Q: The target is an RDD domain containing protein from Micrococcales.

Target sequence: MHPLAIRRAKAYALDALSYLGVAAATVPLGLLVRSRGEPSRNAVLAMSAVPPIVATLWAAHAEAATAGATWGKRRMGLEVVDDDGGGRLSYRRALVRNVVKIAVPWQLGHTVAVGAAFGGFDERDPLTIAATTLTYPLIAVGAATAFWGSGRGVHDRAAGSVVVSA

Starting minibinder: KILIKIFFSLVKIFFLFNYIFFFFYYYLPEAIEKVEEDSDDDDSDDEKAKKLKKYTKKALKKQGKILEKVNKFTDDQEEKALKAA

The predicted pose of the binder on its target:
């Protein structure tokens, strides 16, 4: 197991808990959408993208800033650096990193949740089934790359980054 | 095998996290709307709180039934993976 794997998992959990703090803020968005009538599946899917986009932008900003870390990583003494010299990532590369790490998996999970709520498993909706089926290899690859080899996940490889002790 | 069971537990935690957010942007707004439809302008704060608790419990039950369907699909995949091992 990679020596930072536990600390990275703890940092990930702390960041996820901080995002739960914004869950209550999504209630007004839900009320606004319902004020226009009973929402369609596509309207709910569009609404579901707001938290992942906000989280991705915040994480990218935090990782491109001086500390090079989200709140959870700072709590665990970790930082994100360029794999070719250890410098700070540009905002563009931090954004790529967090789209792969946060936005894609989270929106996939929301697609499952929304699809299931609109009867997707009962009616064998292709979107719902595909999204659910894709979740398993996504989590498997993430876990495998976090615990074995260099410890660099798909998002680190996409951005040319690595997580190190601060 | 134990690695397979740990993996599918992580999958269920992932889905649960997504359903926490889904509750707040989808089911809770629905419950609040039902409180407003069921309420009189004369209702006290205590009466409105009881109605909110009632409709929130109904919303949690509806979401639990949907999450069970996702978990059942996942359990079927876990069973296939354990048989292949």
């Amino acid at each position: 197991m990679h020596p930072l794997a536990i600390r990275r998992a703890k940092a990930y959990a702390l960041d996820a808990l901080s995002y739960l703090g914004v869950a209550a803020a999504t209630v007004p968005l839900g009320l606004l959408v319902r004020s226009r009538g009973e929402p369609s599946r596509n309207a709910v899917l569009a609404m579901s993208a707001v938290p992942p986009i906000v989280a991705t932008l915040w994480a990218a900003h935090a990782e491109a800033a001086t500390a090079g870390a989200t709140w959870g990583k700072r709590r665990m003494g970790l930082e994100v650096v360029d794999d070719d010299g250890g410098g700070r990532l540009s905002y563009r590369r931090a954004l790529v990193r967090n789209v792969v790490k946060i936005a894609v998996p989270w929106q996939l999970g929301h697609t499952v949740a929304v699809g299931a709520a609109f009867g997707g498993f009962d009616e064998r909706d292709p979107l719902t089934i595909a999204a659910t089926t894709l979740t398993y290899p996504l989590i498997a690859v993430g876990a495998a790359t976090a615990f074995w080899g260099s410890g660099r996940g798909v998002h680190d490889r996409a951005a040319g980054s690595v997580v190190v002790s601060a | 095998k134990i690695l397979i069971k740990i993996f599918f537990s992580l999958v269920k935690i992932f889905f649960l996290f997504n359903y926490i957010f889904f509750f707040f942007y989808y089911y809770l707004p629905e419950a609040i709307e039902k409180v407003e439809e069921d309420s009189d302008d004369d209702d006290s704060d205590d009466e409105k709180a009881k109605k909110l608790k009632k409709y929130t419990k109904k919303a949690l039950k509806k979401q639990g039934k949907i999450l069970e369907k996702v978990n059942k699909f996942t359990d079927d995949q876990e069973e296939k993976a354990l048989k292949a091992a």

A: All structures here are computed models, and the binding outcomes drawn from them are predictions, not measurements.

Q: What do Phe7His and Leu10Glu do in the binder's first helix?

A: Predicted binding is about the same, so the starting design remains the parent sequence. His7 keeps the phenylalanine's contacts with target Tyr136, Ile139 and Ala140, adding a hydrogen bond to Tyr136's backbone. Position 10 only grazes the target either way.

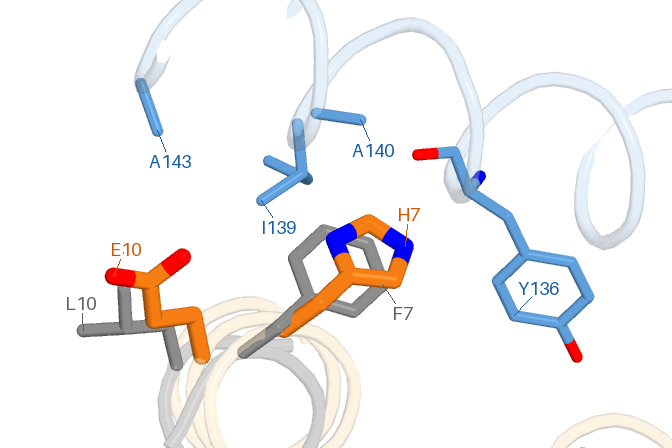
Phe7His and Leu10Glu, with old side chains gray, new ones orange, and target Tyr136, Ile139, Ala140 and Ala143 blue. Here and below, any dashes link polar atoms that lie close in one sampled model; the text follows the consensus of the predictions, so the two can differ.

Q: What about Asn18Phe, with Val70Pro in the second helix?

A: This is a comparable predicted binder, and neither replacement is kept. Phe18 trades asparagine's hydrogen bond to the backbone of target His110 for contact with Trp106. Pro70, like valine, meets target Val112 and Phe121.

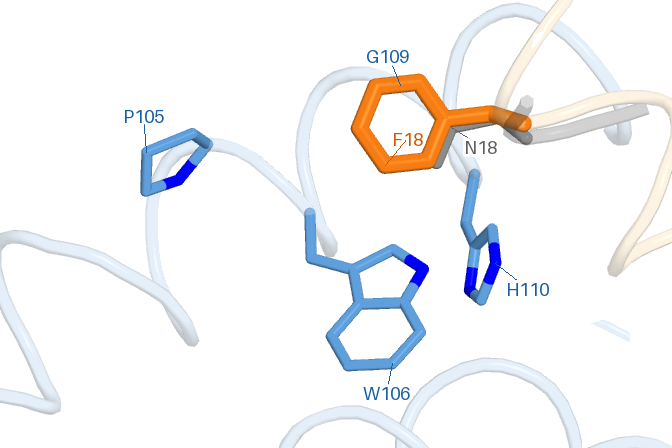
Asn18Phe beside target Pro105, Trp106, Gly109 and His110.

Q: And Tyr19Trp with Leu28Ile, in the first helix?

A: Predicted binding hardly moves, so the parent sequence stays. Trp19 loses tyrosine's hydrogen bond to the backbone of target Ala113 but reaches Ala116. Either side chain at 28 rests against target Val27.

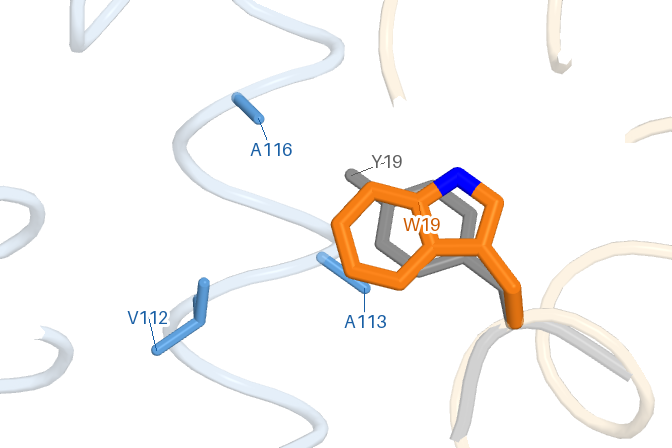
Tyr19Trp with target Val112, Ala113 and Ala116.

Q: How do Phe15Tyr and Thr74Val fare, one in each helix?

A: They give a poorer predicted binder and are dropped. Tyr15 still lies against target Val112 and Thr135, while Val74 cannot make threonine's hydrogen bond to target Tyr136. Either removing that hydroxyl or adding one at 15 could be responsible.

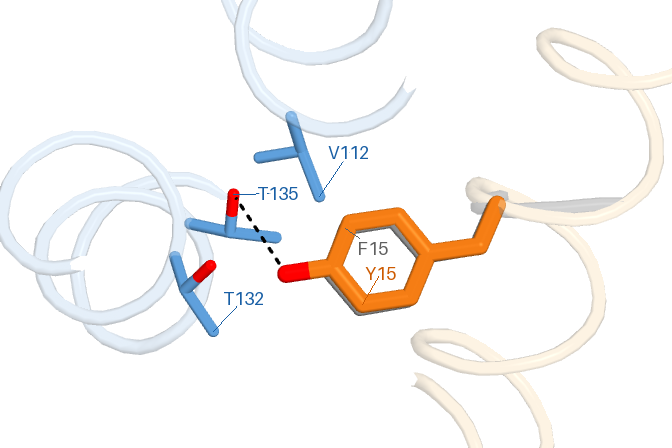
Phe15Tyr with target Val112, Thr132 and Thr135.

Q: What happens with Phe14His and Phe21Gln in the first helix?

A: The result is a better predicted binder and becomes the parent sequence. His14 touches less of the target but hydrogen-bonds to its Pro105 backbone. Gln21 gives up contacts with target Tyr19, Leu20, Val22 and Pro51 and bonds to target His110, whose side chain now also bonds with binder Asn18. Pairing these polar groups may outweigh the lost nonpolar contact, though neither replacement can be credited alone.

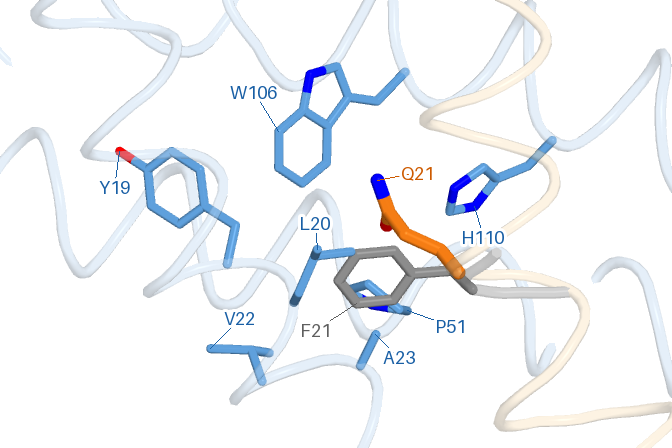
Phe21Gln among target Tyr19, Leu20, Ala23, Trp106 and His110.

Q: And Ser44Gly in the binder's loop, with Thr74Asn?

A: It is a similar predicted binder, and is not adopted. Position 44 has no lasting target contact, and Asn74 preserves threonine's hydrogen bond to target Tyr136.

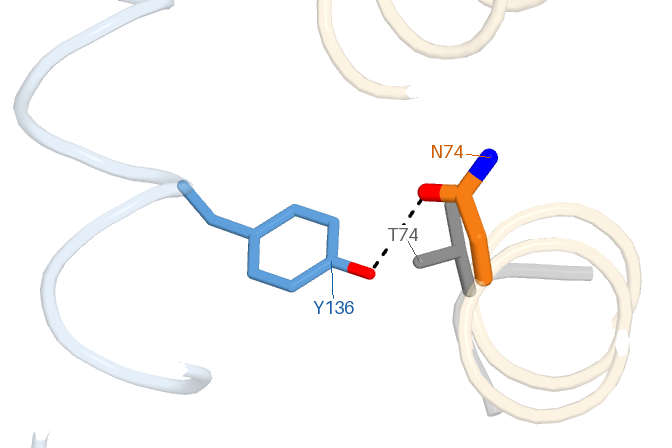
Thr74Asn beside target Tyr136.

Q: What about Tyr19Ala in the first helix and Glu68Asp in the second?

A: This pair makes a better predicted binder, and both join the parent sequence. Ala19 loses the bond to target Ala113's backbone, and position 68 has no steady contact before or after. Meanwhile, binder Tyr25 gains a hydrogen bond to target His110. Removing a bulky ring may let the helix settle differently, but the trial does not separate the replacements.

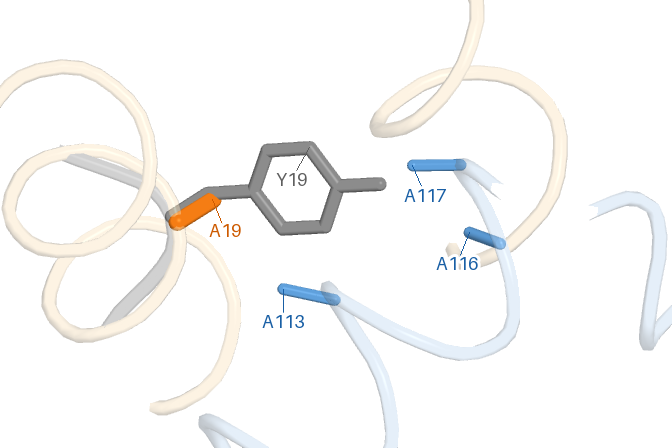
Tyr19Ala with target Ala113, Ala116 and Ala117.

Q: What does Phe22Leu in the first helix do alongside Ser44Gly?

A: The design is a far poorer predicted binder and is discarded. Phe22 spans target Ala113, Val114 and Ala117, whereas leucine reaches only Ala113. These small nonpolar residues may need a broad ring to cover them.

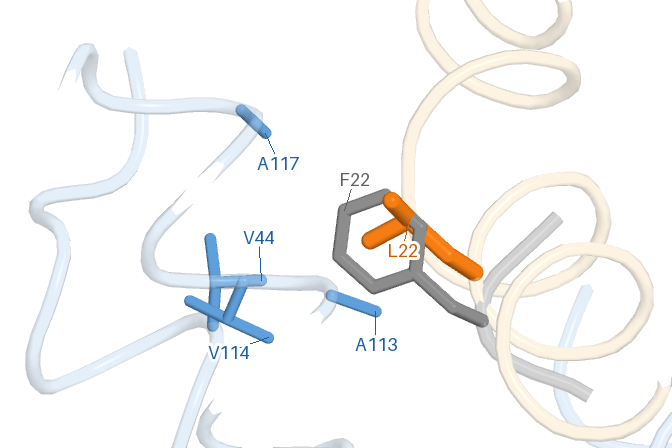
Phe22Leu with target Val44, Ala113, Val114 and Ala117.

Q: And Phe22Leu with Thr74Asn?

A: Again it is a far poorer predicted binder, leaving the parent sequence unchanged. Leu22 loses the same contacts, while Asn74 still bonds to target Tyr136. Since Ser44Gly and Thr74Asn were tolerated together, Phe22Leu is the likely cause in both trials.

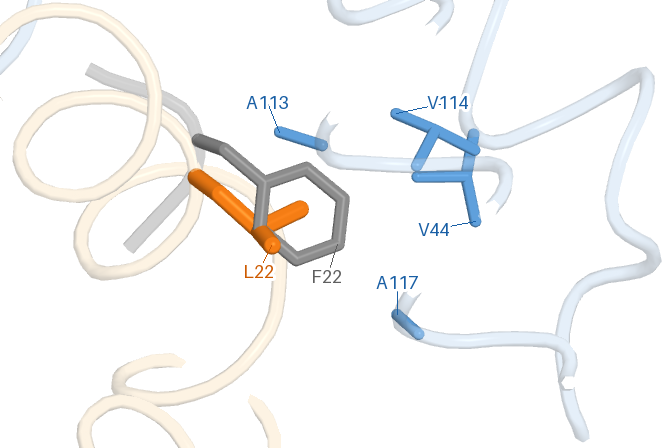
Phe22Leu facing target Val44, Ala113, Val114 and Ala117.

Q: How about Asp46Glu and Gln63Leu in the second helix?

A: Predicted binding is essentially unchanged, and neither is kept. Old and new side chains alike lack steady contact with the target.

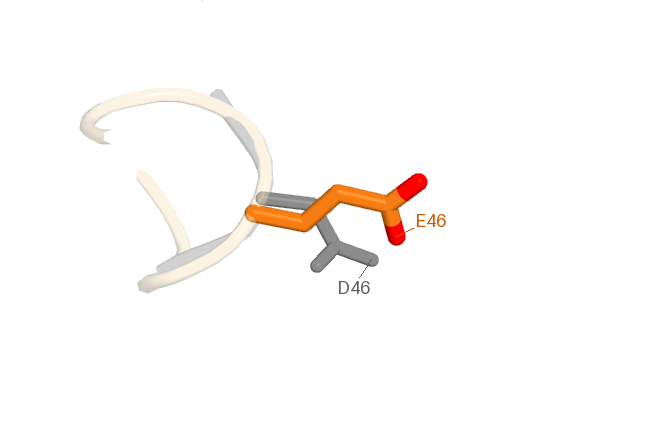
Asp46Glu, with no target residue near enough to draw.

Q: What comes of Leu10Ile with Thr74Asn?

A: They yield an equivalent predicted binder, so the parent sequence stands. Ile10, like leucine, only brushes target Ile139, and Asn74 maintains the bond to target Tyr136.

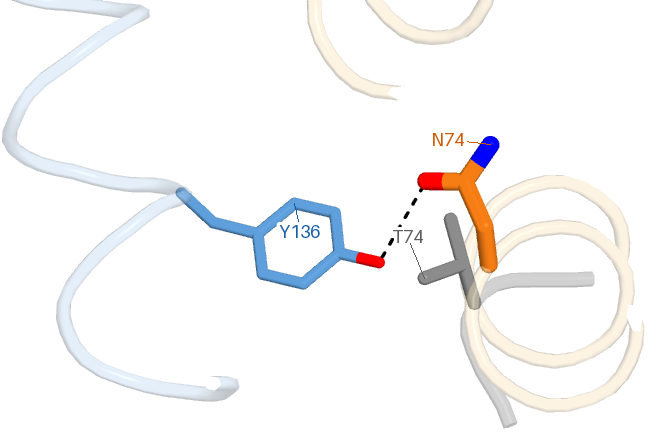
Thr74Asn next to target Tyr136.

Q: And His14Tyr with Phe17Gln, in the first helix?

A: That is a much poorer predicted binder, and both are dropped. Tyr14 keeps the bond to target Pro105's backbone and adds one to Gly109's. Phe17 lies against target Ala16, Leu20 and Trp106, but glutamine scarcely reaches Ala16. Uncovering this nonpolar patch is a plausible cause, though the larger ring at 14 may contribute.

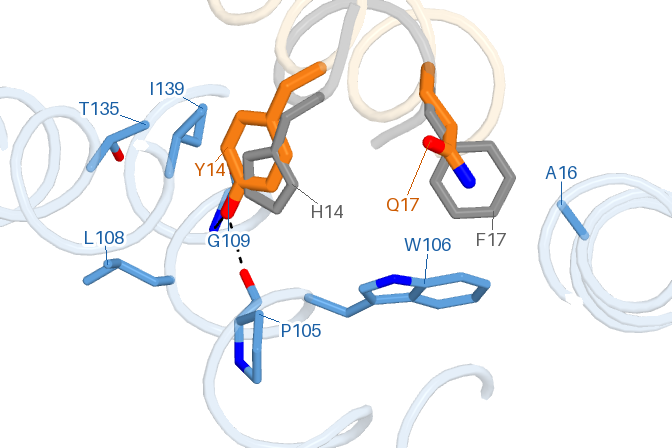
His14Tyr and Phe17Gln with target Ala16, Pro105, Trp106, Gly109 and Ile139.

Q: What do Gln21Phe and Tyr25Phe do, further along that helix?

A: They produce a poorer predicted binder and are not retained. Phe21 reaches target Tyr19 and Leu20, and Phe25 shifts toward target Leu29, Gly30 and Val33, its backbone bonding to Thr26. However, binder positions 18, 21 and 25 all lose their hydrogen bonds to target His110, which the new contacts apparently cannot offset.

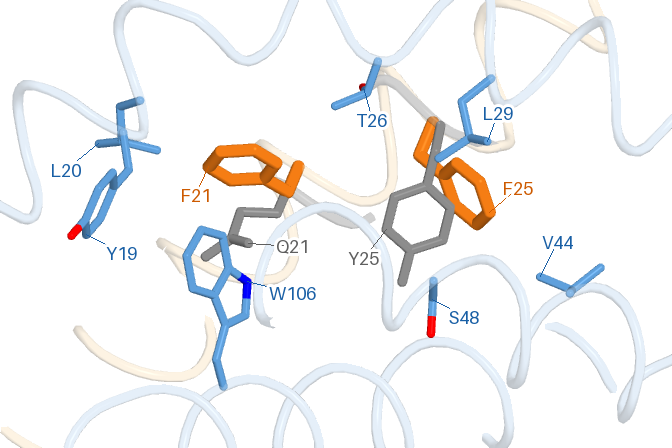
Gln21Phe and Tyr25Phe with target Tyr19, Leu20, Thr26, Leu29, Val44 and Trp106.

Q: What about Pro29Leu in the first helix and Gln77His in the second?

A: A far poorer predicted binder results, so the parent sequence stays. Leu29 keeps proline's contacts with target Val27, Gly30 and Leu31 and adds Arg34, while His77 still meets target Tyr136. These local contacts do not explain the drop, although elsewhere binder Asn18 loses hold of target His110.

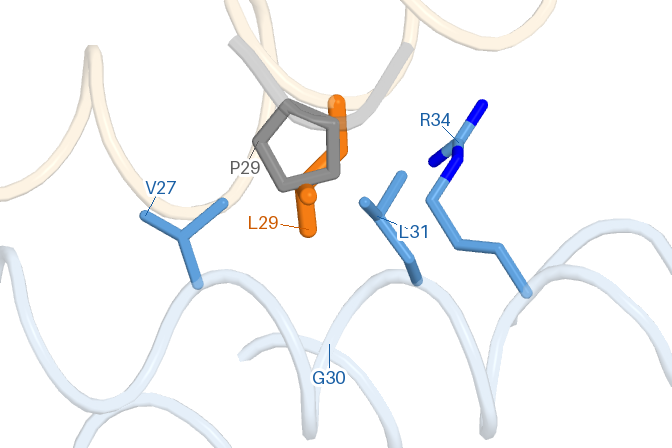
Pro29Leu with target Val27, Gly30, Leu31 and Arg34.

Q: And Tyr25Phe with Gln77Met?

A: This is a poorer predicted binder and is set aside. Met77 keeps glutamine's contact with target Tyr136, while Phe25 again leaves target His110 for the region around Leu29. Both trials with Phe25 suggest that tyrosine's hydroxyl matters, though neither isolates it.

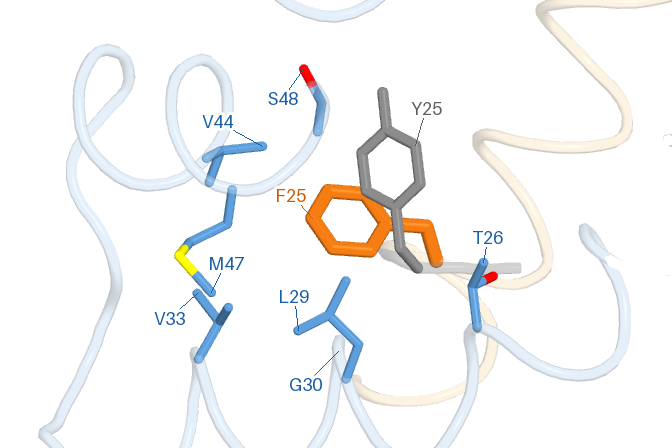
Tyr25Phe with target Thr26, Leu29, Val33, Val44, Met47 and Ser48.

Q: How do Phe24Trp in the first helix and Lys69Pro in the second fare?

A: Together they make a far poorer predicted binder and are discarded. Trp24 retains target Ala23, Ala24 and Val27 and adds Leu20. Pro69 touches target Phe121 but loses lysine's salt bridge to Asp122. The lost charge, proline's strain on a helix or tryptophan's bulk could each contribute.

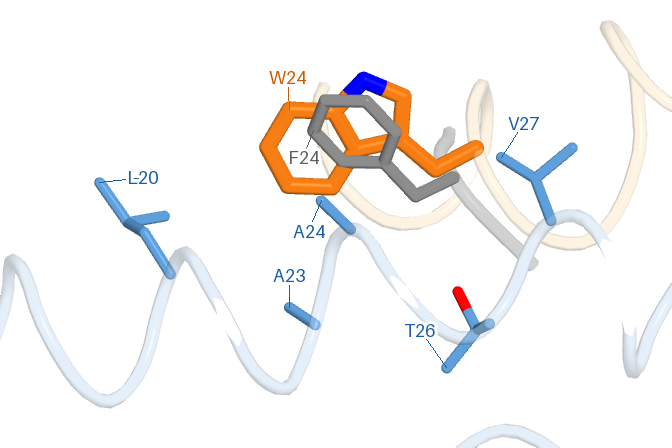
Phe24Trp with target Leu20, Ala23, Ala24 and Val27.

Q: What happens with Gln21Leu and, in the second helix, Phe73His?

A: The variant is a poorer predicted binder, and neither replacement is kept. Leu21 still touches target Trp106 and His110 but cannot make glutamine's hydrogen bond. His73 keeps target Phe121 and Thr132 but loses Ile129. Either loss may matter.

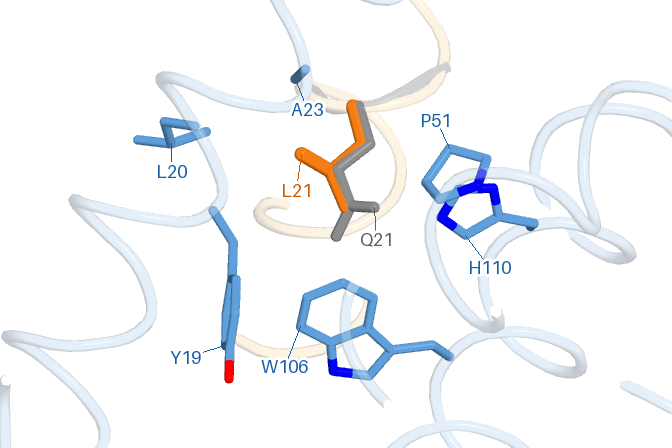
Gln21Leu among target Tyr19, Leu20, Ala23, Trp106 and His110.

Q: Which design is best overall?

A: The one carrying Phe14His, Tyr19Ala, Phe21Gln and Glu68Asp. It is a far better predicted binder than the start, with a confidently modelled interface.

Final sequence: KILIKIFFSLVKIHFLFNAIQFFFYYYLPEAIEKVEEDSDDDDSDDEKAKKLKKYTKKALKKQGKILDKVNKFTDDQEEKALKAA

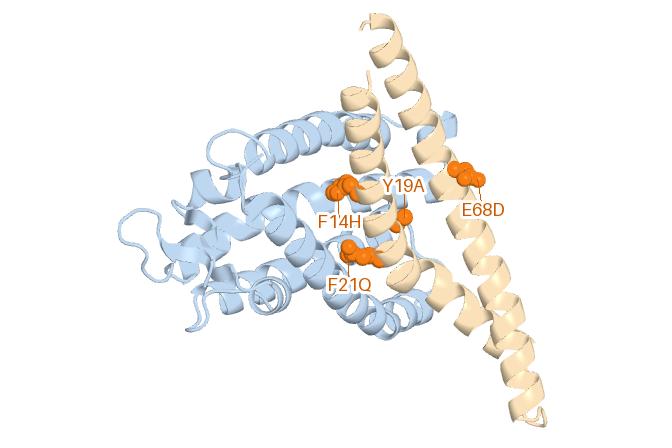
The final complex, with the target pale blue, the binder pale orange and side chains that differ from the start as orange spheres.

Q: What does this target want from a binder?

A: The predictions favor a largely nonpolar helical face with a polar center. Binder Asn18, Gln21 and Tyr25 hydrogen-bond to target His110, and binder His14 to the backbone of target Pro105. Around them, aromatic rings appear to suit the nonpolar patches, most clearly Phe22 over target Ala113, Val114 and Ala117, and probably Phe17 against target Ala16, Leu20 and Trp106. Binder position 19 can be small.

On the second helix, the favored design pairs Lys69 with target Asp122, sets Phe73 against target Phe121 and Ile129, and offers target Tyr136 a hydrogen bond from threonine or asparagine at 74.

Although replacements come in pairs, the predictions argue against shrinking Phe22, making Phe17 polar, or trading the bonds to target His110 for nonpolar contact. They also suggest caution in replacing binder Pro29 or Lys69.